The target was nitrogen regulatory protein P-II 1 from Aeriscardovia aeriphila, and the binder was an antibody Fv.

Target sequence: MKIVTAVIKPECLDACKTALAQAGVRGMTLTSVSGFGQEVGHSEVYRGARYNSDLITRVRIDVVSADEDADTLVNVLVEAAKTGNDGDGFIWVAPLDRVVRINTGDENEAAL

Starting design: VH: EVQLQQSGPELVKPGASVKVSCKASGYTKNTVQYYWVKQNHGESLEWIAYILVLGLRAFYNQKFQGKATVTLDKSSSTAFMHLNSLTSEDSAVYYCARSSVNDDFWGQGTLVTVSA VL: QAVVTQESALTTSPGETVTLTCRSSTGAVTLANQPNWVQEKPDHLFSGLIGVTLKRDPGVPARFSGSLTGDKAVLTITGAQTEDEAIYFCALNFDNAMVFGGGTKLTVL

Computed backbone of the complex, before any changes:
Amino acid sequence: MKIVTAVIKPECLDACKTALAQAGVRGMTLTSVSGFGQEVGHSEVYRGARYNSDLITRVRIDVVSADEDADTLVNVLVEAAKTGNDGDGFIWVAPLDRVVRINTGDENEAAL
Amino acid sequence: EVQLQQSGPELVKPGASVKVSCKASGYTKNTVQYYWVKQNHGESLEWIAYILVLGLRAFYNQKFQGKATVTLDKSSSTAFMHLNSLTSEDSAVYYCARSSVNDDFWGQGTLVTVSA
Amino acid sequence: QAVVTQESALTTSPGETVTLTCRSSTGAVTLANQPNWVQEKPDHLFSGLIGVTLKRDPGVPARFSGSLTGDKAVLTITGAQTEDEAIYFCALNFDNAMVFGGGTKLTVL
């Protein structure tokens, strides 16, 4: 089992949800996050001193998948979230040892 | 850059079966689904089925349930549609299409002619 | 079952802006319906135009755009060209069933 995680611009969330639905993804976890990266926050000058707003709002999407499906999900999320501009975000894939659907007790691929 | 090549025309008798192939070439790693469309003589399009790359799950137009079966060979990027128990009403051009998030590519079509 | 409705025919002139619509019998068209636009040119040449996220397919001219407006999916051609004369189909998804509209024949005179 794998977990596919994307950190994306908030304005790309609807496109990502639609693309994942088209691909047959039945569920995902969404988390509002703050980040720092290549698209840095704006600096403000107040009374001759520089102040930085370093945190940028992003959305984290987590999708649990079978091992063989993870590459497809990465490609789906790249296409849905890409603007070509700085701060488009990134995606990572991590292994999961065990997945359990709470209401049925189904495990791993059966839990999807 | 994605190209879809469908198998050639089929001329068959009533009651026969045909299997139409649809091979995708080029960049196919971002494919989410393949779908099949019947074009009737009046230019209308009728969706038959699609198959999702995730889990190889197929969904059918109820009208074609039991008539059509769709499959996908992921390793060769080739989708298949099997039509059984053919009648003259099944004579049409059949298209496959391949979707990614941001694009659809269509095959050239496969003419199926059912004649006594 | 759901019905997808398009204008049967529209006529425009080169350089004009034309709008094609796609309506659902079940209510307002949203992104959950996965609206999708396809062009059929002579000799049954089918090409994708606008995908389910309302972005142009790669290689599609910038004069084509997709949107959701007034409960409809909308295809807009800004500055129509003579080569845009074609049949335009929209497709919507309803609970894992794809439904095509009847197609709009666009004539560019």

The site was mostly helical, spanning Asp14 to Gly24 and Glu68 to Lys82, with Glu109 and Leu112 nearby. Binder residues carry H: (heavy chain) or L: (light chain), numbered sequentially along each chain; unprefixed residues belong to the target. All structures and outcomes here were computed predictions, not measurements. Each variant was built on and compared with the incumbent, the best design so far.

## Variant 1

Glutamine went in place of H:Val32, which lay against Gln22 and Ala23, and valine in place of H:Leu54, which covered Asp69, Thr72 and Leu73. The variant was predicted to bind more weakly. The glutamine hydrogen-bonded to Ala19's backbone, but the shorter valine left Thr72 and Leu73 for Ala23 and Gly24, perhaps sacrificing useful nonpolar contact.

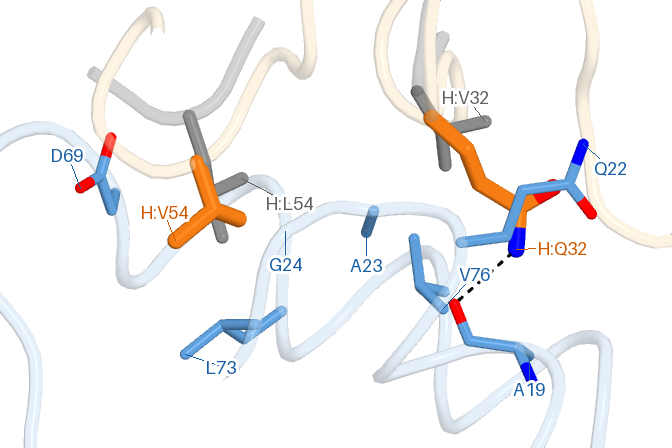
Glutamine at H:32 and valine at H:54 near Ala19, Ala23 and Leu73, with old side chains gray, new ones orange and target residues blue. Throughout, dashed lines are the polar contacts of just the one model drawn; the text counts only contacts that most of the models share.

## Variant 2

Alanine was put in place of H:Val101, nestled among Ala19, Val76, Glu79 and Ala80, and isoleucine in place of L:Val52, which touched Thr18 and Gln22. Predicted binding weakened. Isoleucine kept the same partners, but alanine lost Val76 and Ala80, probably underfilling that hydrophobic patch.

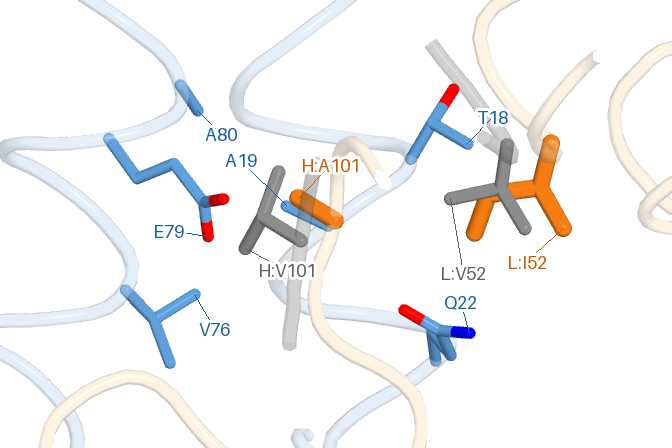
Alanine at H:101 and isoleucine at L:52, with Thr18, Val76 and Ala80.

## Variant 3

This variant had leucine in place of H:Tyr27, which made no lasting contact, and glutamate in place of H:Ser99, which grazed Gln22. It was predicted to bind more weakly. Glutamate hydrogen-bonded to Gln22, while L:Lys55 lost its bond to Lys82's backbone. The contacts offered no clear explanation.

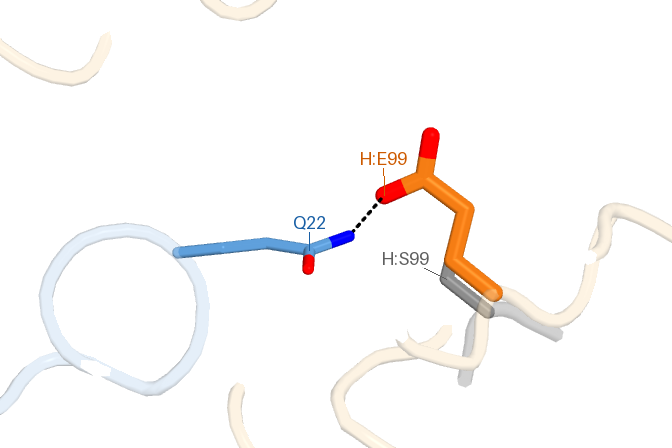
Glutamate at H:99 beside Gln22.

## Variant 4

Valine went in place of H:Thr31, which brushed Thr72, and phenylalanine in place of H:Val32, against Gln22 and Ala23. Binding was predicted to be far weaker. No reliable pose emerged, so crowding by the ring was only a guess.

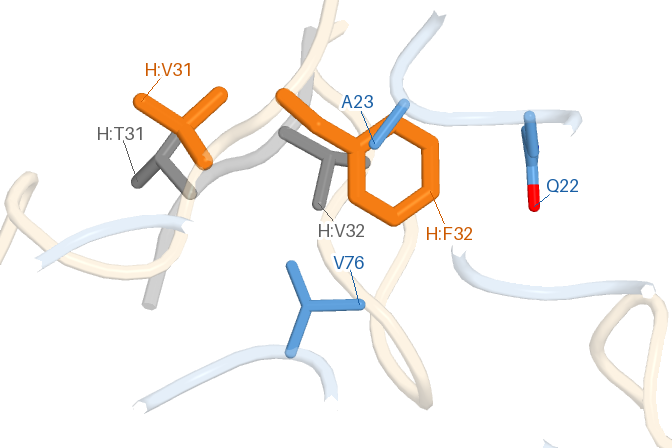
Phenylalanine at H:32 and valine at H:31, with Gln22, Ala23 and Val76.

## Variant 5

Isoleucine was put in place of both H:Leu54, over Asp69, Thr72 and Leu73, and L:Thr53, against Ala15. The variant was predicted to bind more tightly and became the incumbent. H:Ile54 kept leucine's partners, while L:Ile53 added Thr18 and Ala80. Broader nonpolar coverage plausibly helped, though new hydrogen bonds to Gln22 and Glu79 also appeared elsewhere.

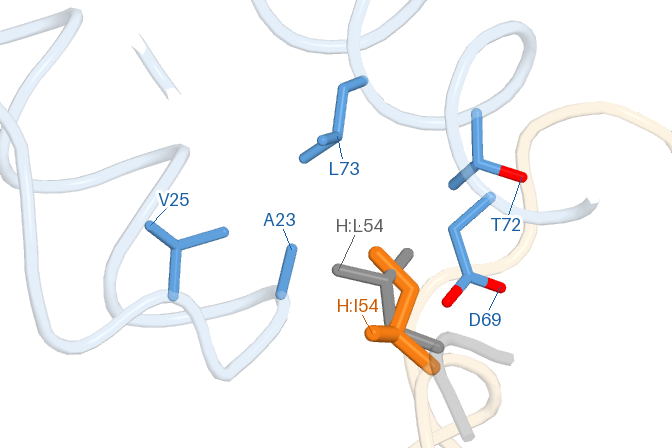
Isoleucine at H:54 with Asp69, Thr72 and Leu73.

## Variant 6

The edits were alanine in place of H:Thr31, near Thr72; glycine in place of L:Val52, against Thr18 and Gln22; and serine in place of L:Asn96, which skimmed Arg26. The prediction was weaker binding. Alanine stayed marginal and serine made no lasting contact. Glycine, lacking a side chain, only grazed Thr18, likely leaving a gap.

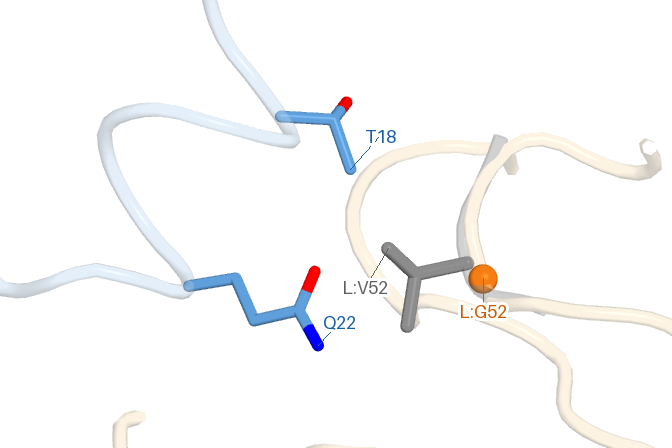
Glycine at L:52 with Thr18 and Gln22.

## Variant 7

Asparagine went in place of H:Gln33 and proline in place of H:Ser100, both hydrogen-bonded to Gln22, with isoleucine in place of H:Leu52, then against Gly24. This variant was predicted to bind far more weakly. Isoleucine added Ala23, but both bonds vanished. Proline, which lacks an amide hydrogen and restricts the backbone, may also have distorted its loop.

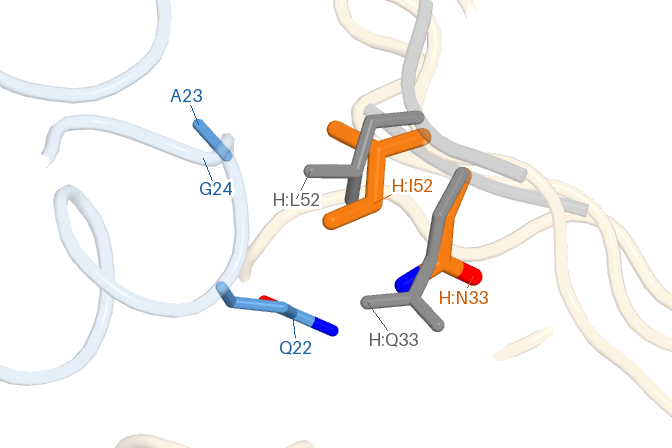
Isoleucine at H:52 and asparagine at H:33, with Gln22, Ala23 and Gly24.

## Variant 8

Aspartate was put in place of both H:Leu52, against Gly24, and L:Lys55, bonded to the backbones of Glu79 and Lys82. Predicted binding fell sharply, and no dependable pose was found. Carboxylates probably suited neither a nonpolar contact nor backbone carbonyls, especially at an acidic site.

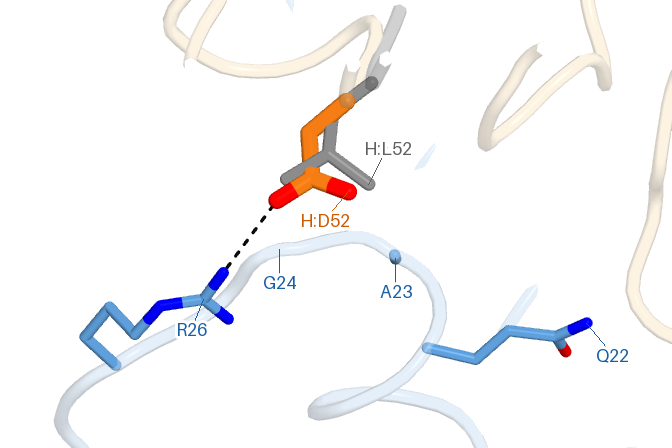
Aspartate at H:52 with Ala23, Gly24 and Arg26.

## Variant 9

This variant carried leucine in place of H:Gln33, bonded to Gln22's backbone; arginine in place of H:Gly55, which brushed Asp69; and serine in place of H:Asp104, which had no regular partner. It was predicted to bind more tightly and took over as incumbent.

Leucine only grazed Gln22, serine stayed clear, and arginine lightly touched Asp69, Glu109 and Leu112. H:Lys29 and H:Asn30 regained bonds to Asn75 and Glu79, while H:Ser100 and H:Asn102 lost theirs to Gln22 and Glu79. A more positive binder may have complemented the acidic surface, but no edit was isolated.

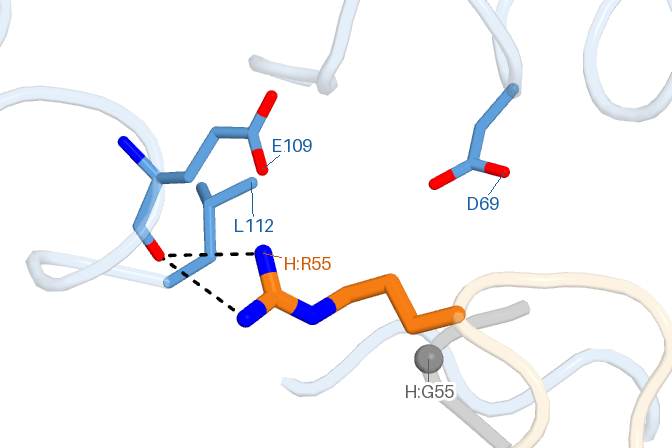
Arginine at H:55 with Asp69, Glu109 and Leu112.

## Variant 10

Arginine went in place of H:Asn30, hydrogen-bonded to Glu79, and lysine in place of H:Ser100, which skimmed Gln22 and Glu79. Much weaker binding was predicted. Arginine lay against Asn75 instead of Glu79, lysine found no partner, and H:Val101 lost Ala80. Positive charge apparently could not substitute for fit.

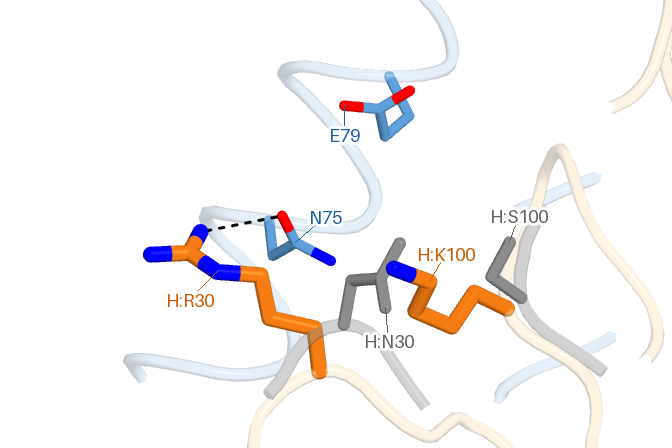
Arginine at H:30 and lysine at H:100, with Asn75 and Glu79.

## Variant 11

The edits were tyrosine in place of H:Val101, on the Val76 patch; phenylalanine in place of L:Leu31, which contacted Asp14 and Thr18; and threonine in place of L:Ile53, against Ala15 and Thr18. The variant was predicted to bind far more weakly. Tyrosine lost Val76, phenylalanine disengaged and threonine lost Ala15. The rings may have been too bulky to seat against the helices.

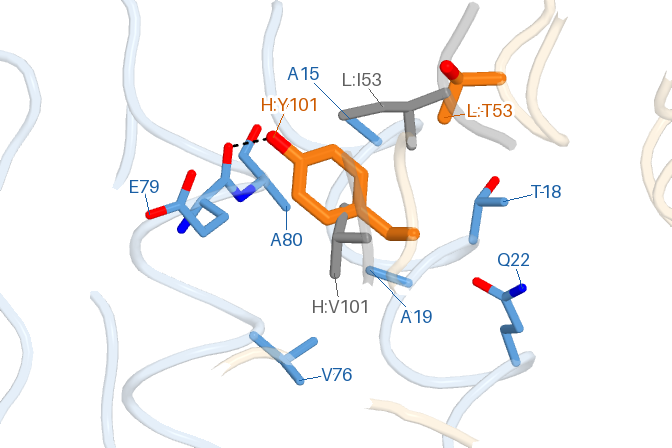
Tyrosine at H:101 and threonine at L:53, with Ala15, Thr18 and Val76.

## Variant 12

Phenylalanine was put in place of H:Leu33, which grazed Gln22, and tyrosine in place of H:Arg55, loosely beside Asp69, Glu109 and Leu112. Predicted binding became much weaker. Phenylalanine settled against Gln22, but tyrosine lost Glu109, and L:Leu31 lost its backbone bond to Thr18. Added bulk or lost charge could have been responsible.

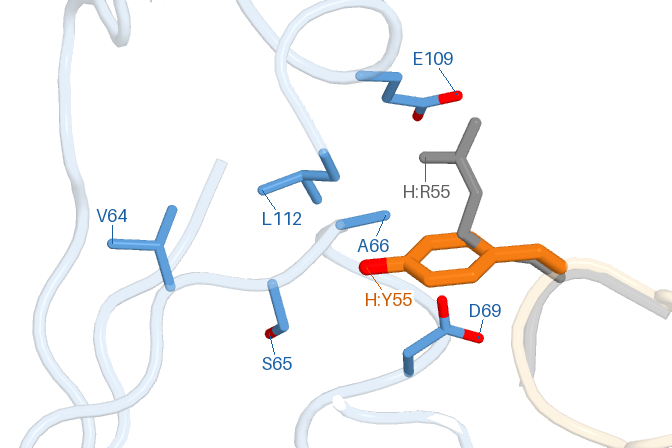
Tyrosine at H:55 with Asp69, Glu109 and Leu112.

## Variant 13

Arginine went in place of H:Ser99, lightly touching Gln22, and asparagine in place of L:Lys55, bonded to Lys82's backbone. Predicted binding was essentially unchanged, and the incumbent stayed. Arginine leaned on and hydrogen-bonded to Gln22, while asparagine disengaged. The gain and loss may have cancelled, or neither mattered much.

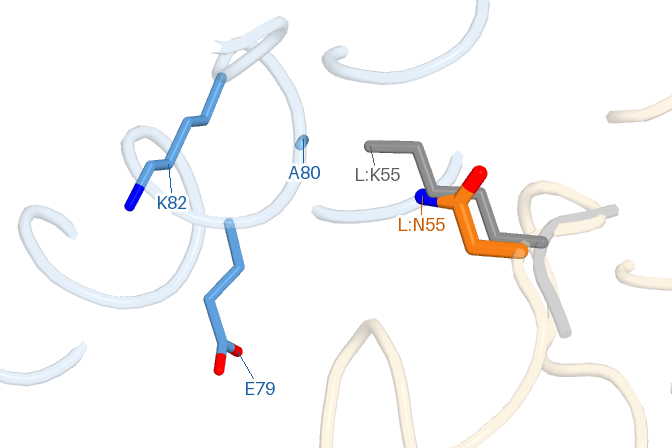
Asparagine at L:55 with Glu79, Ala80 and Lys82.

## Variant 14

This variant had tyrosine in place of H:Lys29, whose backbone bonded to Asn75; alanine in place of H:Val53, which brushed Asp69 and Thr72; and histidine in place of H:Asn102, which grazed Glu79. It was predicted to bind more weakly. Histidine rested on Glu79, but alanine lost Thr72 and the Asn75 bond disappeared, suggesting a shifted loop.

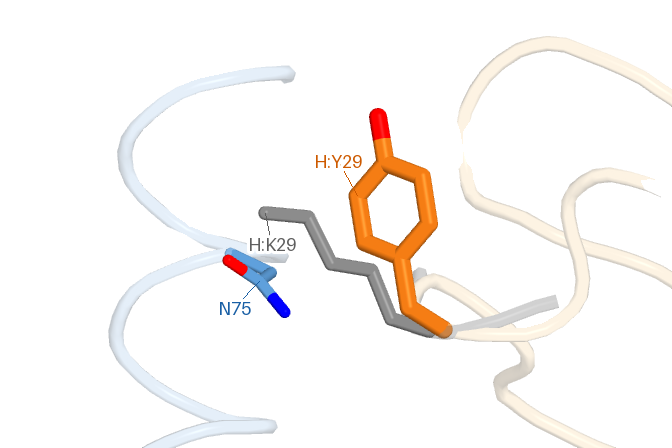
Tyrosine at H:29 beside Asn75.

## Variant 15

Tyrosine again went in place of H:Lys29, by Asn75, with lysine in place of H:Ile54, over Thr72 and Leu73, and threonine in place of H:Val101, on the Val76 patch. The prediction was far weaker binding, without a trustworthy pose. Polar groups at these hydrophobic contacts probably cost too much to bury.

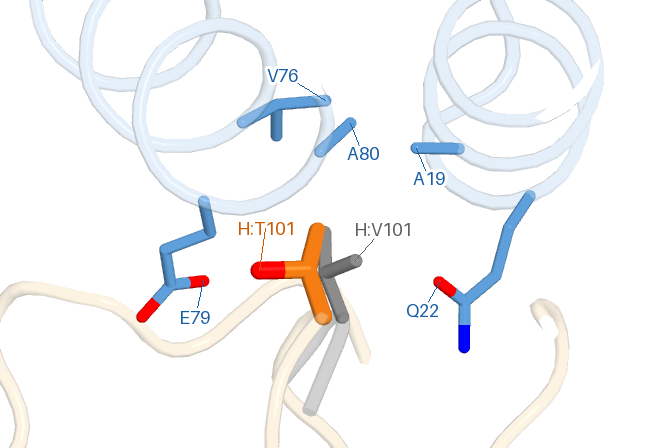
Threonine at H:101, overlaid on the incumbent's pose, with Ala19, Val76 and Ala80.

## Variant 16

The edits were methionine in place of H:Ile54, over Asp69, Thr72 and Leu73; asparagine in place of H:Arg55, near Asp69, Glu109 and Leu112; and asparagine in place of L:Asp95, which had no lasting contact. The variant was predicted to bind more weakly. Methionine traded Thr72 for Gly24, H:Asn55 only skimmed Gly24, and L:Asn95 stayed clear. Altered packing and the missing arginine were both plausible causes.

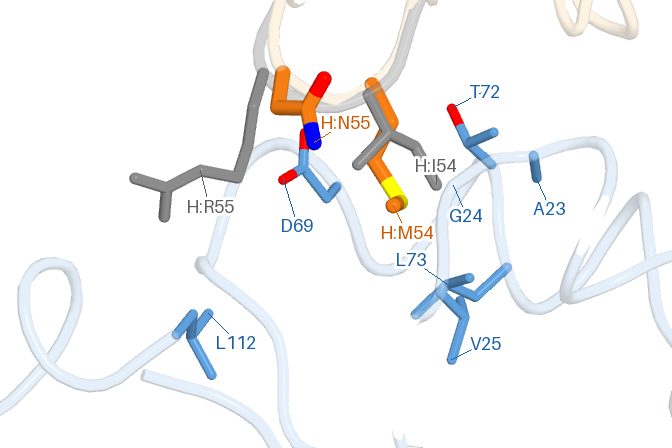
Methionine at H:54 and asparagine at H:55, with Gly24, Asp69 and Thr72.

## Variant 17

Methionine went in place of H:Val32, against Gln22 and Ala23; lysine in place of H:Arg55, near Glu109; and leucine in place of L:Lys55, bonded to Lys82's backbone. Binding was predicted to weaken greatly. Methionine additionally reached Val76 and lysine bonded to Glu109's backbone, while leucine disengaged. Variant 13 had tolerated losing the Lys82 bond, so these contacts did not explain the drop.

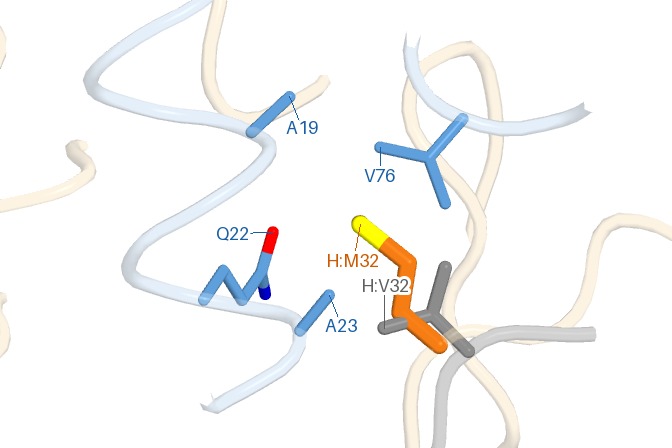
Methionine at H:32 with Gln22, Ala23 and Val76.

## The resulting design

Variant 9 was the best overall, predicted to bind far more tightly than the start, with a confidently modelled interface. It carried H:Leu33, H:Ile54, H:Arg55, H:Ser104 and L:Ile53.

Final design: VH: EVQLQQSGPELVKPGASVKVSCKASGYTKNTVLYYWVKQNHGESLEWIAYILVIRLRAFYNQKFQGKATVTLDKSSSTAFMHLNSLTSEDSAVYYCARSSVNDSFWGQGTLVTVSA VL: QAVVTQESALTTSPGETVTLTCRSSTGAVTLANQPNWVQEKPDHLFSGLIGVILKRDPGVPARFSGSLTGDKAVLTITGAQTEDEAIYFCALNFDNAMVFGGGTKLTVL

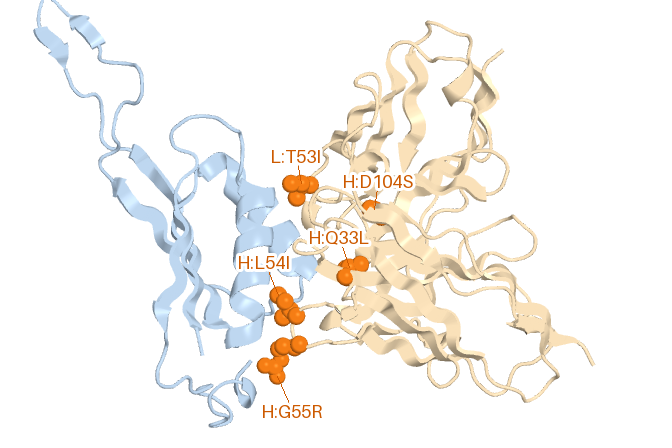
The final complex, with target pale blue, binder pale orange and side chains differing from the start as orange spheres.

## What the target wants

The predictions favored branched aliphatic side chains against the helices: valine at H:101 on Ala19, Val76 and Ala80; valine at H:32 and leucine at H:52 by Ala23; and isoleucine at H:54 over Thr72 and Leu73. On the light chain, they favored leucine at L:31, valine at L:52 and isoleucine at L:53, lining the helix from Asp14 to Gln22.

Around this core, the best design had asparagine at H:30 bonding to Glu79, the backbone of H:29 bonding to Asn75, and arginine at H:55 near Asp69 and Glu109. L:Lys55 bonded to Lys82's backbone but seemed replaceable when H:99 became arginine.

Because edits always came in groups, each preference remained an inference. The predictions argued against introducing aromatic rings or acidic residues, shrinking the core side chains or making them polar, and placing proline or lysine at H:100. An extra hydrogen bond was no guarantee of tighter predicted binding.